# Antibody Fv variants against a DsrE family protein

The target is a DsrE family protein from Alphaproteobacteria.

Target sequence: MHPAQDLANLPDPSLRYRVAFEITRAANDTGQVNPALDRVARFINLLGAAGVRPDPGDIVVVMHGPATPSILRDAAYETRFHQANPNSGLIAKLQQAGVAIHVCSFALANQRIERDEVAKGVTIDLAAMVTLANLQLKGWALIL

Starting Fv, numbered sequentially along each chain: VH: EVQLVESGGGLVQPGGSLRLSCAASGFTIRYSEMHWVRQAPGKGLEWVAAILVKFDLTYYADSVKGRFTISADTSKNTAYLQMNSLRAEDTAVYYCSREGDIPGLDVWGQGTLVTVSS VL: DIQMTQSPSSLSASVGDRVTITCRASQDIQYDVAWYQQKPGKAPKLLIYSADRLQSGVPSRFSGSRSGTDFTLTISSLQPEDFATYYCQQGKTWPETFGQGTKVEIK

Here is the predicted structure of the unmutated complex.
């Protein structure tokens, strides 16, 4: 660990971090935690190290595309990939930290995922592009 | 046969402690959410606590935070509720329940009575 | 915390009647509602999950529906064994919460 105070663009306690993460790519292996979800946790930890704590709902994850299976319940993931969802623990921890996780309904339909196969607490939106547009128009920053 | 059996209830004075047990059979609790739900005499259901056993993540109702601790021992296939600093308003039947593959509490024990009285 | 406001608190109906019980969530919870039946001296029993999905072994006269934040349990033709108290529960966010209950009495 090097001294954070010697670096530029540190987390700024005067800002309200309303940030949307768009997650579309799958992990390379169905047994691997999705690296894009791991980056959300890393971002929150970086803010926390500087004493910055987002309010519940300030950090939003929007899942669609090939990443969509990452938010399946374990039983549904097991049916499709013959293993428990490696992301389940991370999803639960992110939600406990106040991260709002959303999934595109068109992505669910394209992959034949029923609404009761989606992990607890994940919100099903009409479309990821509408969610992302709405958030940005409301002042959320976007991280890809 | 999938079954949950609660034990450890009884009479205790205010400020006292009890530990409830919920022994599971017919499934492994490792892959389940284990819940405690209580019901005061003549009253409705009140959610108390849950543990996502695989991840050791716990959640509590505000009325019990700091006083109650939920835990699990997968080697014994048993969930626990440690209840400290008990109050009269904690008097209830305590049910153990499970959320498994479907989103709902699909298995319940028959409950154990906790009475907190001077 | 999400509040689940259940109504009515009690009702009386005859065998064969259509019975409707409602819950209102204090904020959007999508379809994350379960319904339970509890008979005196017994543990609750899951009837409906995900707002409108019937649990295995539950009679088809039970059904659930959603309109926005309003959720409904319907018993299409009340039977004598349906005398019980019914509870809704939201499972969207922690802490999970129950409605206050509805006692259904057979006239």
């Amino acid at each position: 660990m090097h001294p954070a105070q010697d670096l530029a663009n540190l987390p700024d306690p005067s800002l309200r971090y309303r940030v949307a993460f768009e997650i579309t790519r799958a992990a390379n292996d169905t047994g691997q935690v999705n690296p894009a979800l791991d980056r959300v946790a890393r971002f929150i930890n970086l803010l926390g190290a500087a004493g910055v704590r987002p309010d519940p709902g300030d950090i939003v994850v929007v899942m669609h595309g090939p990443a969509t299976p990452s938010i399946l319940r374990d039983a549904a993931y097991e049916t499709r990939f013959h293993q428990a969802n490696p992301n389940s623990g991370l999803i639960a921890k992110l939600q406990q930290a106040g991260v709002a996780i959303h999934v595109c309904s068109f992505a669910l339909a394209n992959q034949r995922i029923e609404r009761d196969e989606v992990a607890k607490g994940v919100t099903i939106d009409l479309a990821a592009m509408v969610t992302l547009a709405n958030l940005q128009l409301k002042g959320w920053a976007l991280i890809l | 046969e999938v079954q949950l059996v609660e034990s450890g209830g009884g009479l205790v004075q205010p400020g006292g402690s009890l530990r409830l047990s919920c022994a599971a059979s017919g499934f492994t609790i490792r892959y389940s959410e284990m819940h405690w739900v209580r019901q005061a005499p003549g009253k409705g259901l009140e959610w108390v606590a849950a543990i996502l056993v695989k991840f050791d993540l716990t959640y509590y109702a505000d009325s019990v935070k700091g006083r109650f601790t939920i835990s699990a021992d997968t080697s014994k296939n048993t969930a626990y509720l440690q209840m400290n600093s008990l109050r009269a308003e904690d008097t209830a039947v305590y049910y153990c329940s499970r959320e498994g593959d479907i989103p709902g509490l699909d298995v319940w024990g028959q409950g154990t009575l906790v009475t907190v009285s001077s | 915390d999400i509040q689940m406001t259940q109504s009515p608190s009690s009702l009386s109906a005859s065998v064969g009647d259509r019975v409707t019980i409602t819950c209102r969530a204090s904020q959007d919870i999508q379809y994350d509602v379960a319904w339970y039946q509890q008979k005196p001296g017994k543990a609750p029993k899951l009837l409906i999950y995900s707002a409108d999905r019937l649990q295995s072994g539950v009679p088809s006269r039970f059904s659930g529906s959603r309109s926005g934040t309003d959720f409904t349990l319907t018993i299409s033709s009340l039977q004598p064994e349906d005398f019980a108290t019914y509870y809704c529960q939201q499972g969207k966010t922690w802490p999970e919460t129950f409605g206050q209950g509805t006692k259904v009495e057979i006239k």

All structures and binding outcomes here are computed predictions, not experimental measurements.

## Variant 1

Light D52->Y, in CDR-L2, is predicted to bind more weakly than the starting design, which remains the incumbent. The aspartate forms a salt bridge with target R115, whereas tyrosine only grazes it. Light S50 also loses its backbone hydrogen bond to R115, and light R53 its salt bridge with target E114. The acid probably helps hold this loop in place.

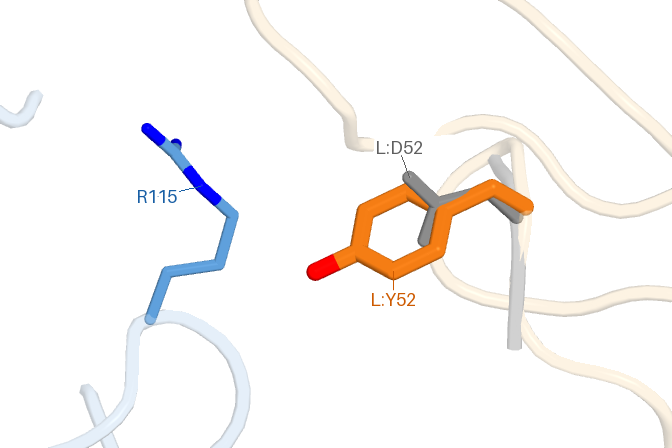
Light D52->Y beside target R115, with the old side chain gray, the new one orange and target residues blue. Dashes in these pictures mark polar contacts in a single prediction; a bond that most other predictions lack is treated as absent in the text.

## Variant 2

Heavy K54->R, in CDR-H2, ranks higher and becomes the incumbent. Lysine has no stable contact, but arginine forms a salt bridge with target D74 and hydrogen-bonds to the backbone of target N85. Its longer reach and broad guanidinium group likely make this possible. Heavy Y31 also settles against target A84, and heavy P103 and light Y49 against target D116.

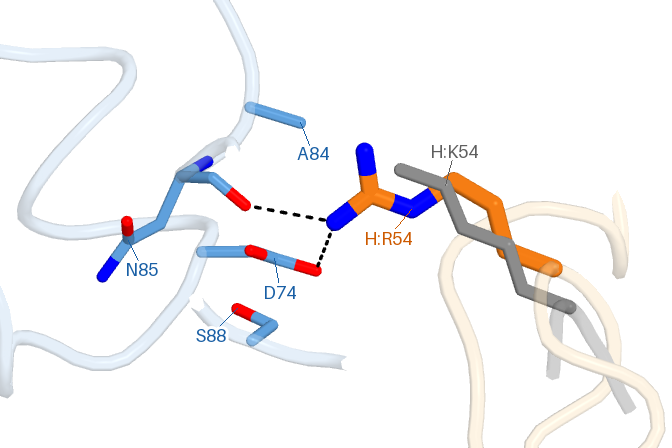
Heavy K54->R with target D74, A84, N85 and S88.

## Variant 3

For heavy I102->K + light K92->R, the predicted effect is positive, and both are carried forward. In CDR-H3, an isoleucine that only brushes target R73 gives way to a lysine salt-bridged to target D116. In CDR-L3, arginine preserves lysine's hydrogen bonds to target T123 and the V122 backbone and also bonds to the G121 backbone. Light Q30 loses its packing against target I124. Either substitution could supply the gain.

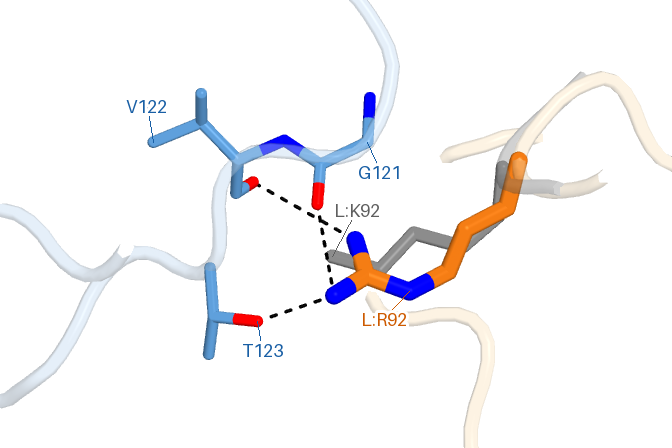
Light K92->R with target G121, V122 and T123.

## Variant 4

Heavy F55->Y + light R92->N ranks far below the incumbent. Tyrosine in CDR-H2 covers target S88 and G89, as phenylalanine does. Asparagine, however, seems too short to maintain arginine's hydrogen bonds to target G121, V122 and T123. Heavy R54 also loses its bonds to target D74 and N85, so both chains give up polar contacts.

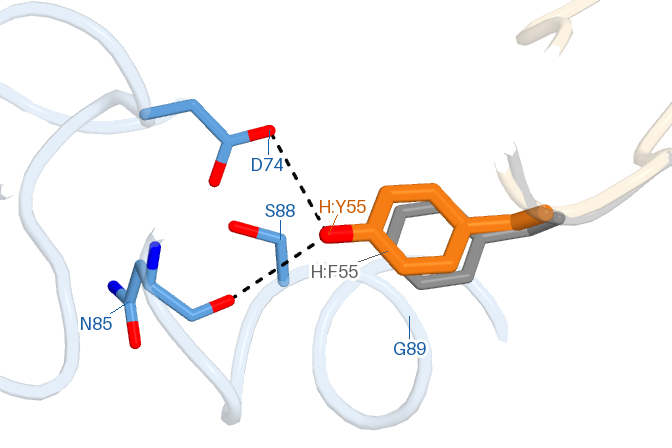
Heavy F55->Y with target D74, N85, S88 and G89.

## Variant 5

Light Q30->Y + light E96->D is predicted to bind much more weakly and is discarded. In CDR-L1, tyrosine lies against target R115 and I124 but lacks glutamine's hydrogen bond to the I124 backbone. The shorter acid in CDR-L3 still pairs with target K120, yet heavy E33 and E99 no longer do. Disruption of this acidic cluster may add to the cost of the lost hydrogen bond.

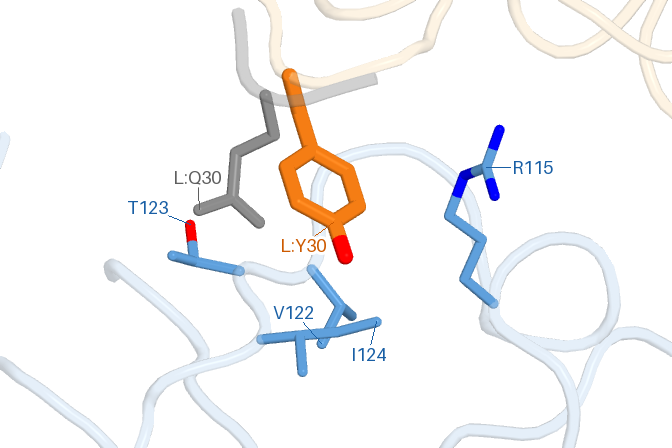
Light Q30->Y with target R115, V122, T123 and I124.

## Variant 6

Heavy E33->Q + light W94->M leaves predicted binding essentially unchanged, and the incumbent stays. Neutralizing the CDR-H1 glutamate removes its salt bridge with target K120, while methionine in CDR-L3 takes over tryptophan's packing against that lysine. Unless the effects cancel, this bridge appears dispensable, perhaps because heavy E99 and light E96 still balance the charge.

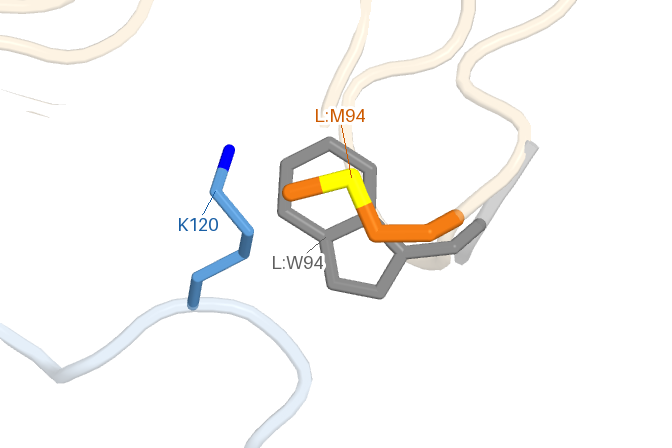
Light W94->M beside target K120.

## Variant 7

With heavy K102->R + light R92->Q, the predicted effect is negative, so neither is kept. Arginine at heavy 102 retains the charge but loses the salt bridge with target D116. Glutamine at light 92 only skims target K120 through T123, without arginine's hydrogen bonds. Light Q30 gains a bond to the target V122 backbone, apparently too little to compensate.

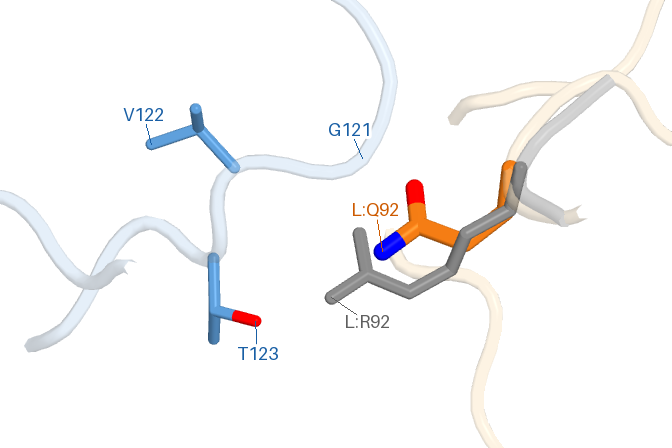
Light R92->Q with target G121, V122 and T123.

## Variant 8

Light R92->N alone ranks lower than the incumbent. Asparagine makes only marginal contact with target K120 and G121, and the hydrogen bonds to this loop and the adjoining strand disappear. Side-chain length evidently matters here. The drop is smaller than in variant 4, suggesting that heavy F55->Y adds to the loss there.

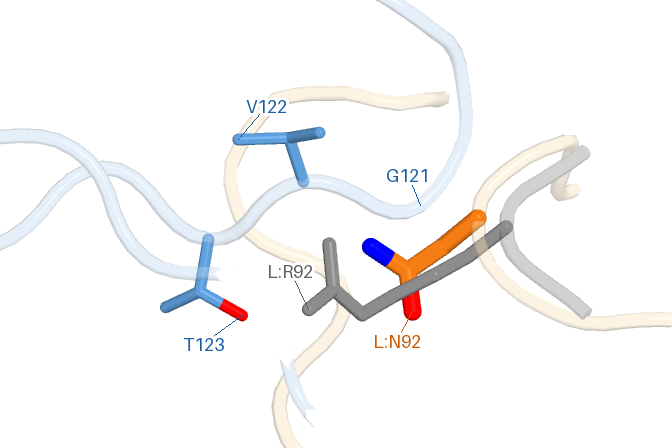
Light R92->N with target G121, V122 and T123.

## Variant 9

Heavy R54->T + heavy F55->Y is predicted to bind more weakly and is not retained. The short, neutral threonine gives up the bonds to target D74 and N85, and heavy Y31 leaves target A84. Tyrosine again rests on target S88 and G89. Losing arginine is the more visible explanation, though tyrosine may contribute.

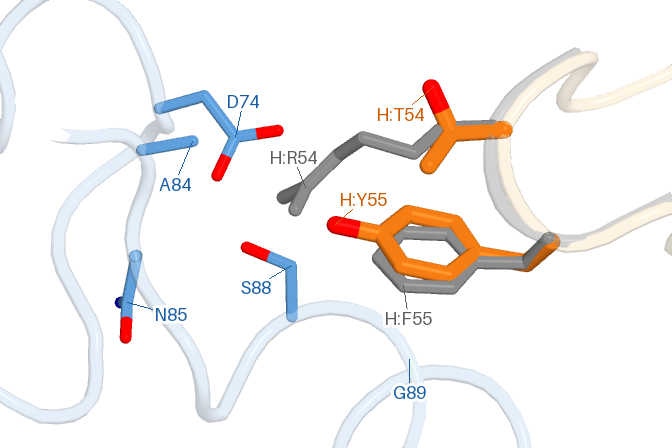
Heavy F55->Y + heavy R54->T with target D74, A84, N85, S88 and G89.

## Variant 10

Heavy T28->S + heavy F55->W + light W94->Y ranks higher, giving a new incumbent. Heavy 28, in CDR-H1, has no lasting target contact either way, and tyrosine at light 94 preserves the packing against target K120. Tryptophan at heavy 55 still covers target S88 and G89 and adds a hydrogen bond to S88, which phenylalanine cannot make. Heavy R54 now also bonds to S88 and lies against target A84. CDR-H2 is a plausible source of the gain, but no substitution is isolated.

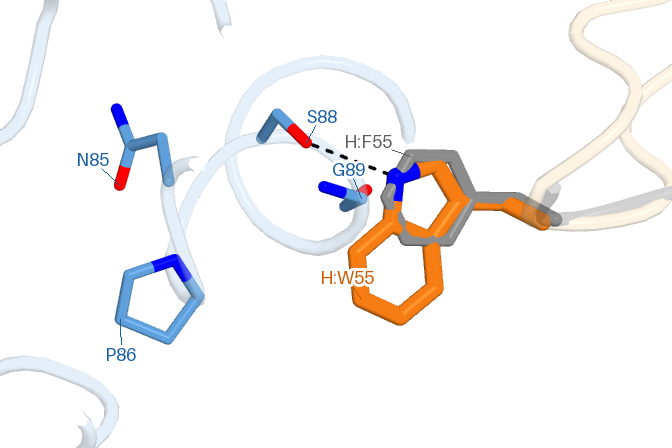
Heavy F55->W with target N85, P86, S88 and G89.

## Variant 11

The predicted effect of heavy L57->G + light Q30->L is strongly negative, and the incumbent holds. Glycine removes the CDR-H2 side chain that rests against target K93. Heavy R54 and W55 also lose their hydrogen bonds to target S88, possibly because the loop loosens. Leucine at light 30 still contacts target T123, but its nonpolar side chain cannot bond to the I124 backbone.

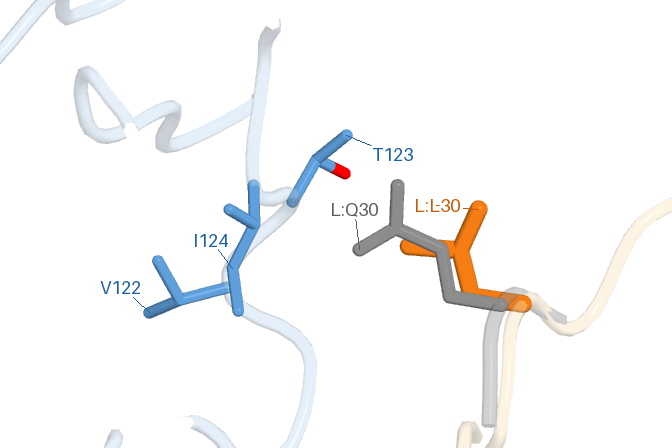
Light Q30->L with target V122, T123 and I124.

## Variant 12

Heavy R54->K is predicted to bind more weakly, so arginine stays. Lysine only brushes target A84, losing the salt bridge with target D74 and the hydrogen bonds to N85 and S88. Heavy W55 loses its bond to S88 too. As in variant 2, positive charge alone appears insufficient.

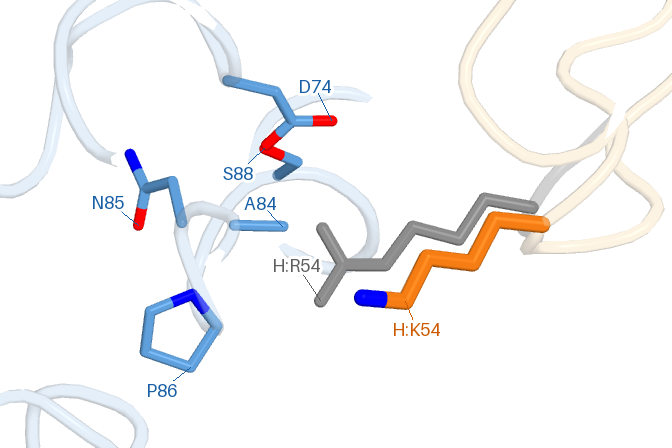
Heavy R54->K with target D74, A84, N85, P86 and S88.

## Variant 13

Heavy D101->F + light R92->T ranks lower and is dropped. Phenylalanine in CDR-H3 sits against target A75, as aspartate does, with no new partner. Threonine forfeits the hydrogen bonds to target G121, V122 and T123, although light Q30 picks up one to the V122 backbone. This fits the other short replacements at light 92 and leaves the phenylalanine's effect unresolved.

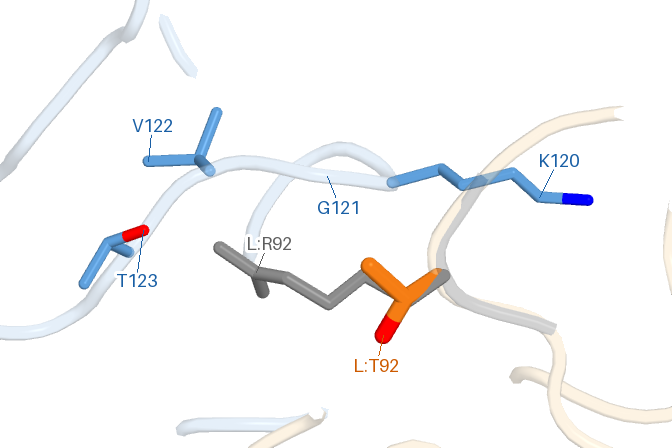
Light R92->T with target K120, G121, V122 and T123.

## Variant 14

Light Q30->T + light E96->W falls far below the incumbent in the ranking. Threonine no longer holds target T123 or the I124 backbone. Tryptophan lies against target K120 but cannot replace glutamate's salt bridge. The loss could stem from either side of this pairing, or both.

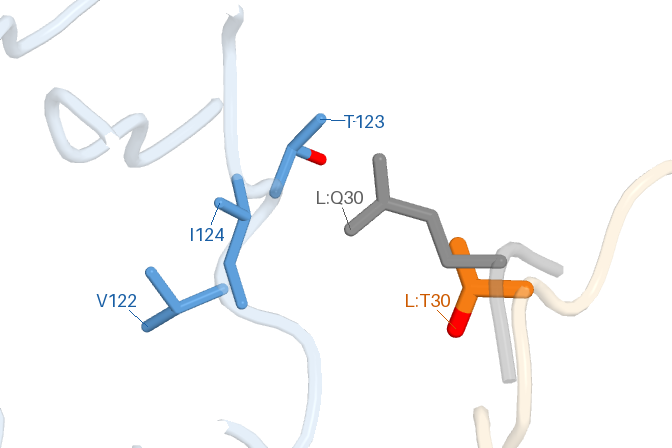
Light Q30->T with target V122, T123 and I124.

## Variant 15

For heavy R54->K + heavy W55->F + light G91->D, the predicted effect is negative, and the incumbent is unchanged. Restoring the original CDR-H2 residues removes their bonds to target D74, N85 and S88, though heavy L57 gains contact with target A92. Aspartate in CDR-L3, like glycine, only grazes target K120 and forms no salt bridge. The lysine substitution, unfavorable alone in variant 12, may be enough to explain the result.

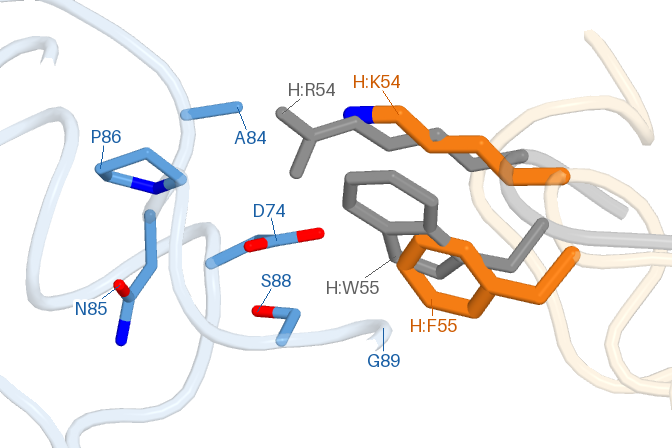
Heavy W55->F + heavy R54->K with target D74, A84, N85, P86, S88 and G89.

## Final design

Variant 10 is the best overall and is predicted to bind much more tightly than the start, with a confidently modelled interface. It carries heavy T28->S + K54->R + F55->W + I102->K and light K92->R + W94->Y.

Final sequence: VH: EVQLVESGGGLVQPGGSLRLSCAASGFSIRYSEMHWVRQAPGKGLEWVAAILVRWDLTYYADSVKGRFTISADTSKNTAYLQMNSLRAEDTAVYYCSREGDKPGLDVWGQGTLVTVSS VL: DIQMTQSPSSLSASVGDRVTITCRASQDIQYDVAWYQQKPGKAPKLLIYSADRLQSGVPSRFSGSRSGTDFTLTISSLQPEDFATYYCQQGRTYPETFGQGTKVEIK

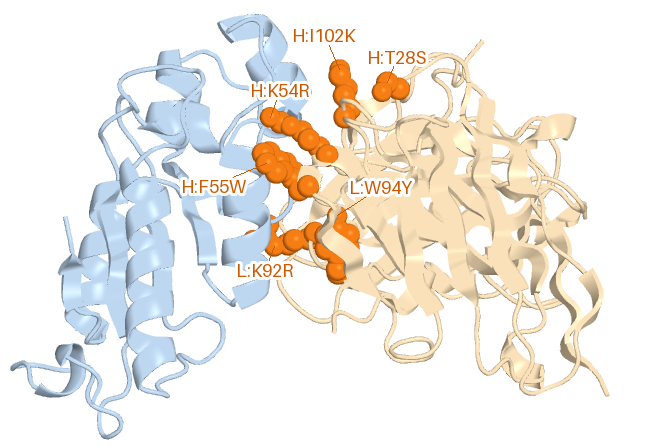
The final complex, with the target pale blue, the binder pale orange and side chains that differ from the start as orange spheres.

## What this target wants

The predictions favor long hydrogen-bond donors facing the target's loops. The clearest cases are arginine at heavy 54, reaching target D74, N85 and S88, and arginine at light 92, reaching target G121 through T123. Lysine at heavy 54 and short polar residues at light 92 are best avoided. Target R115 favors an acid at light 52 over tyrosine.

Evidence from combined substitutions is less certain. It favors tryptophan at heavy 55 over target S88 and G89, leucine at heavy 57 against target K93, and glutamine at light 30 for the target I124 backbone. Tyrosine at heavy 55, glycine at heavy 57 and every replacement tried at light 30 occur only in lower-ranked variants. Lysine at heavy 102 accompanies a gain, but its salt bridge with target D116 is absent from the final model.

Around target K120, the predictions favor keeping glutamate at light 96, alongside the untested heavy E99, rather than shortening it or making it aromatic. Heavy 33 appears more tolerant, as does light 94, where tryptophan, methionine and tyrosine all supply the packing.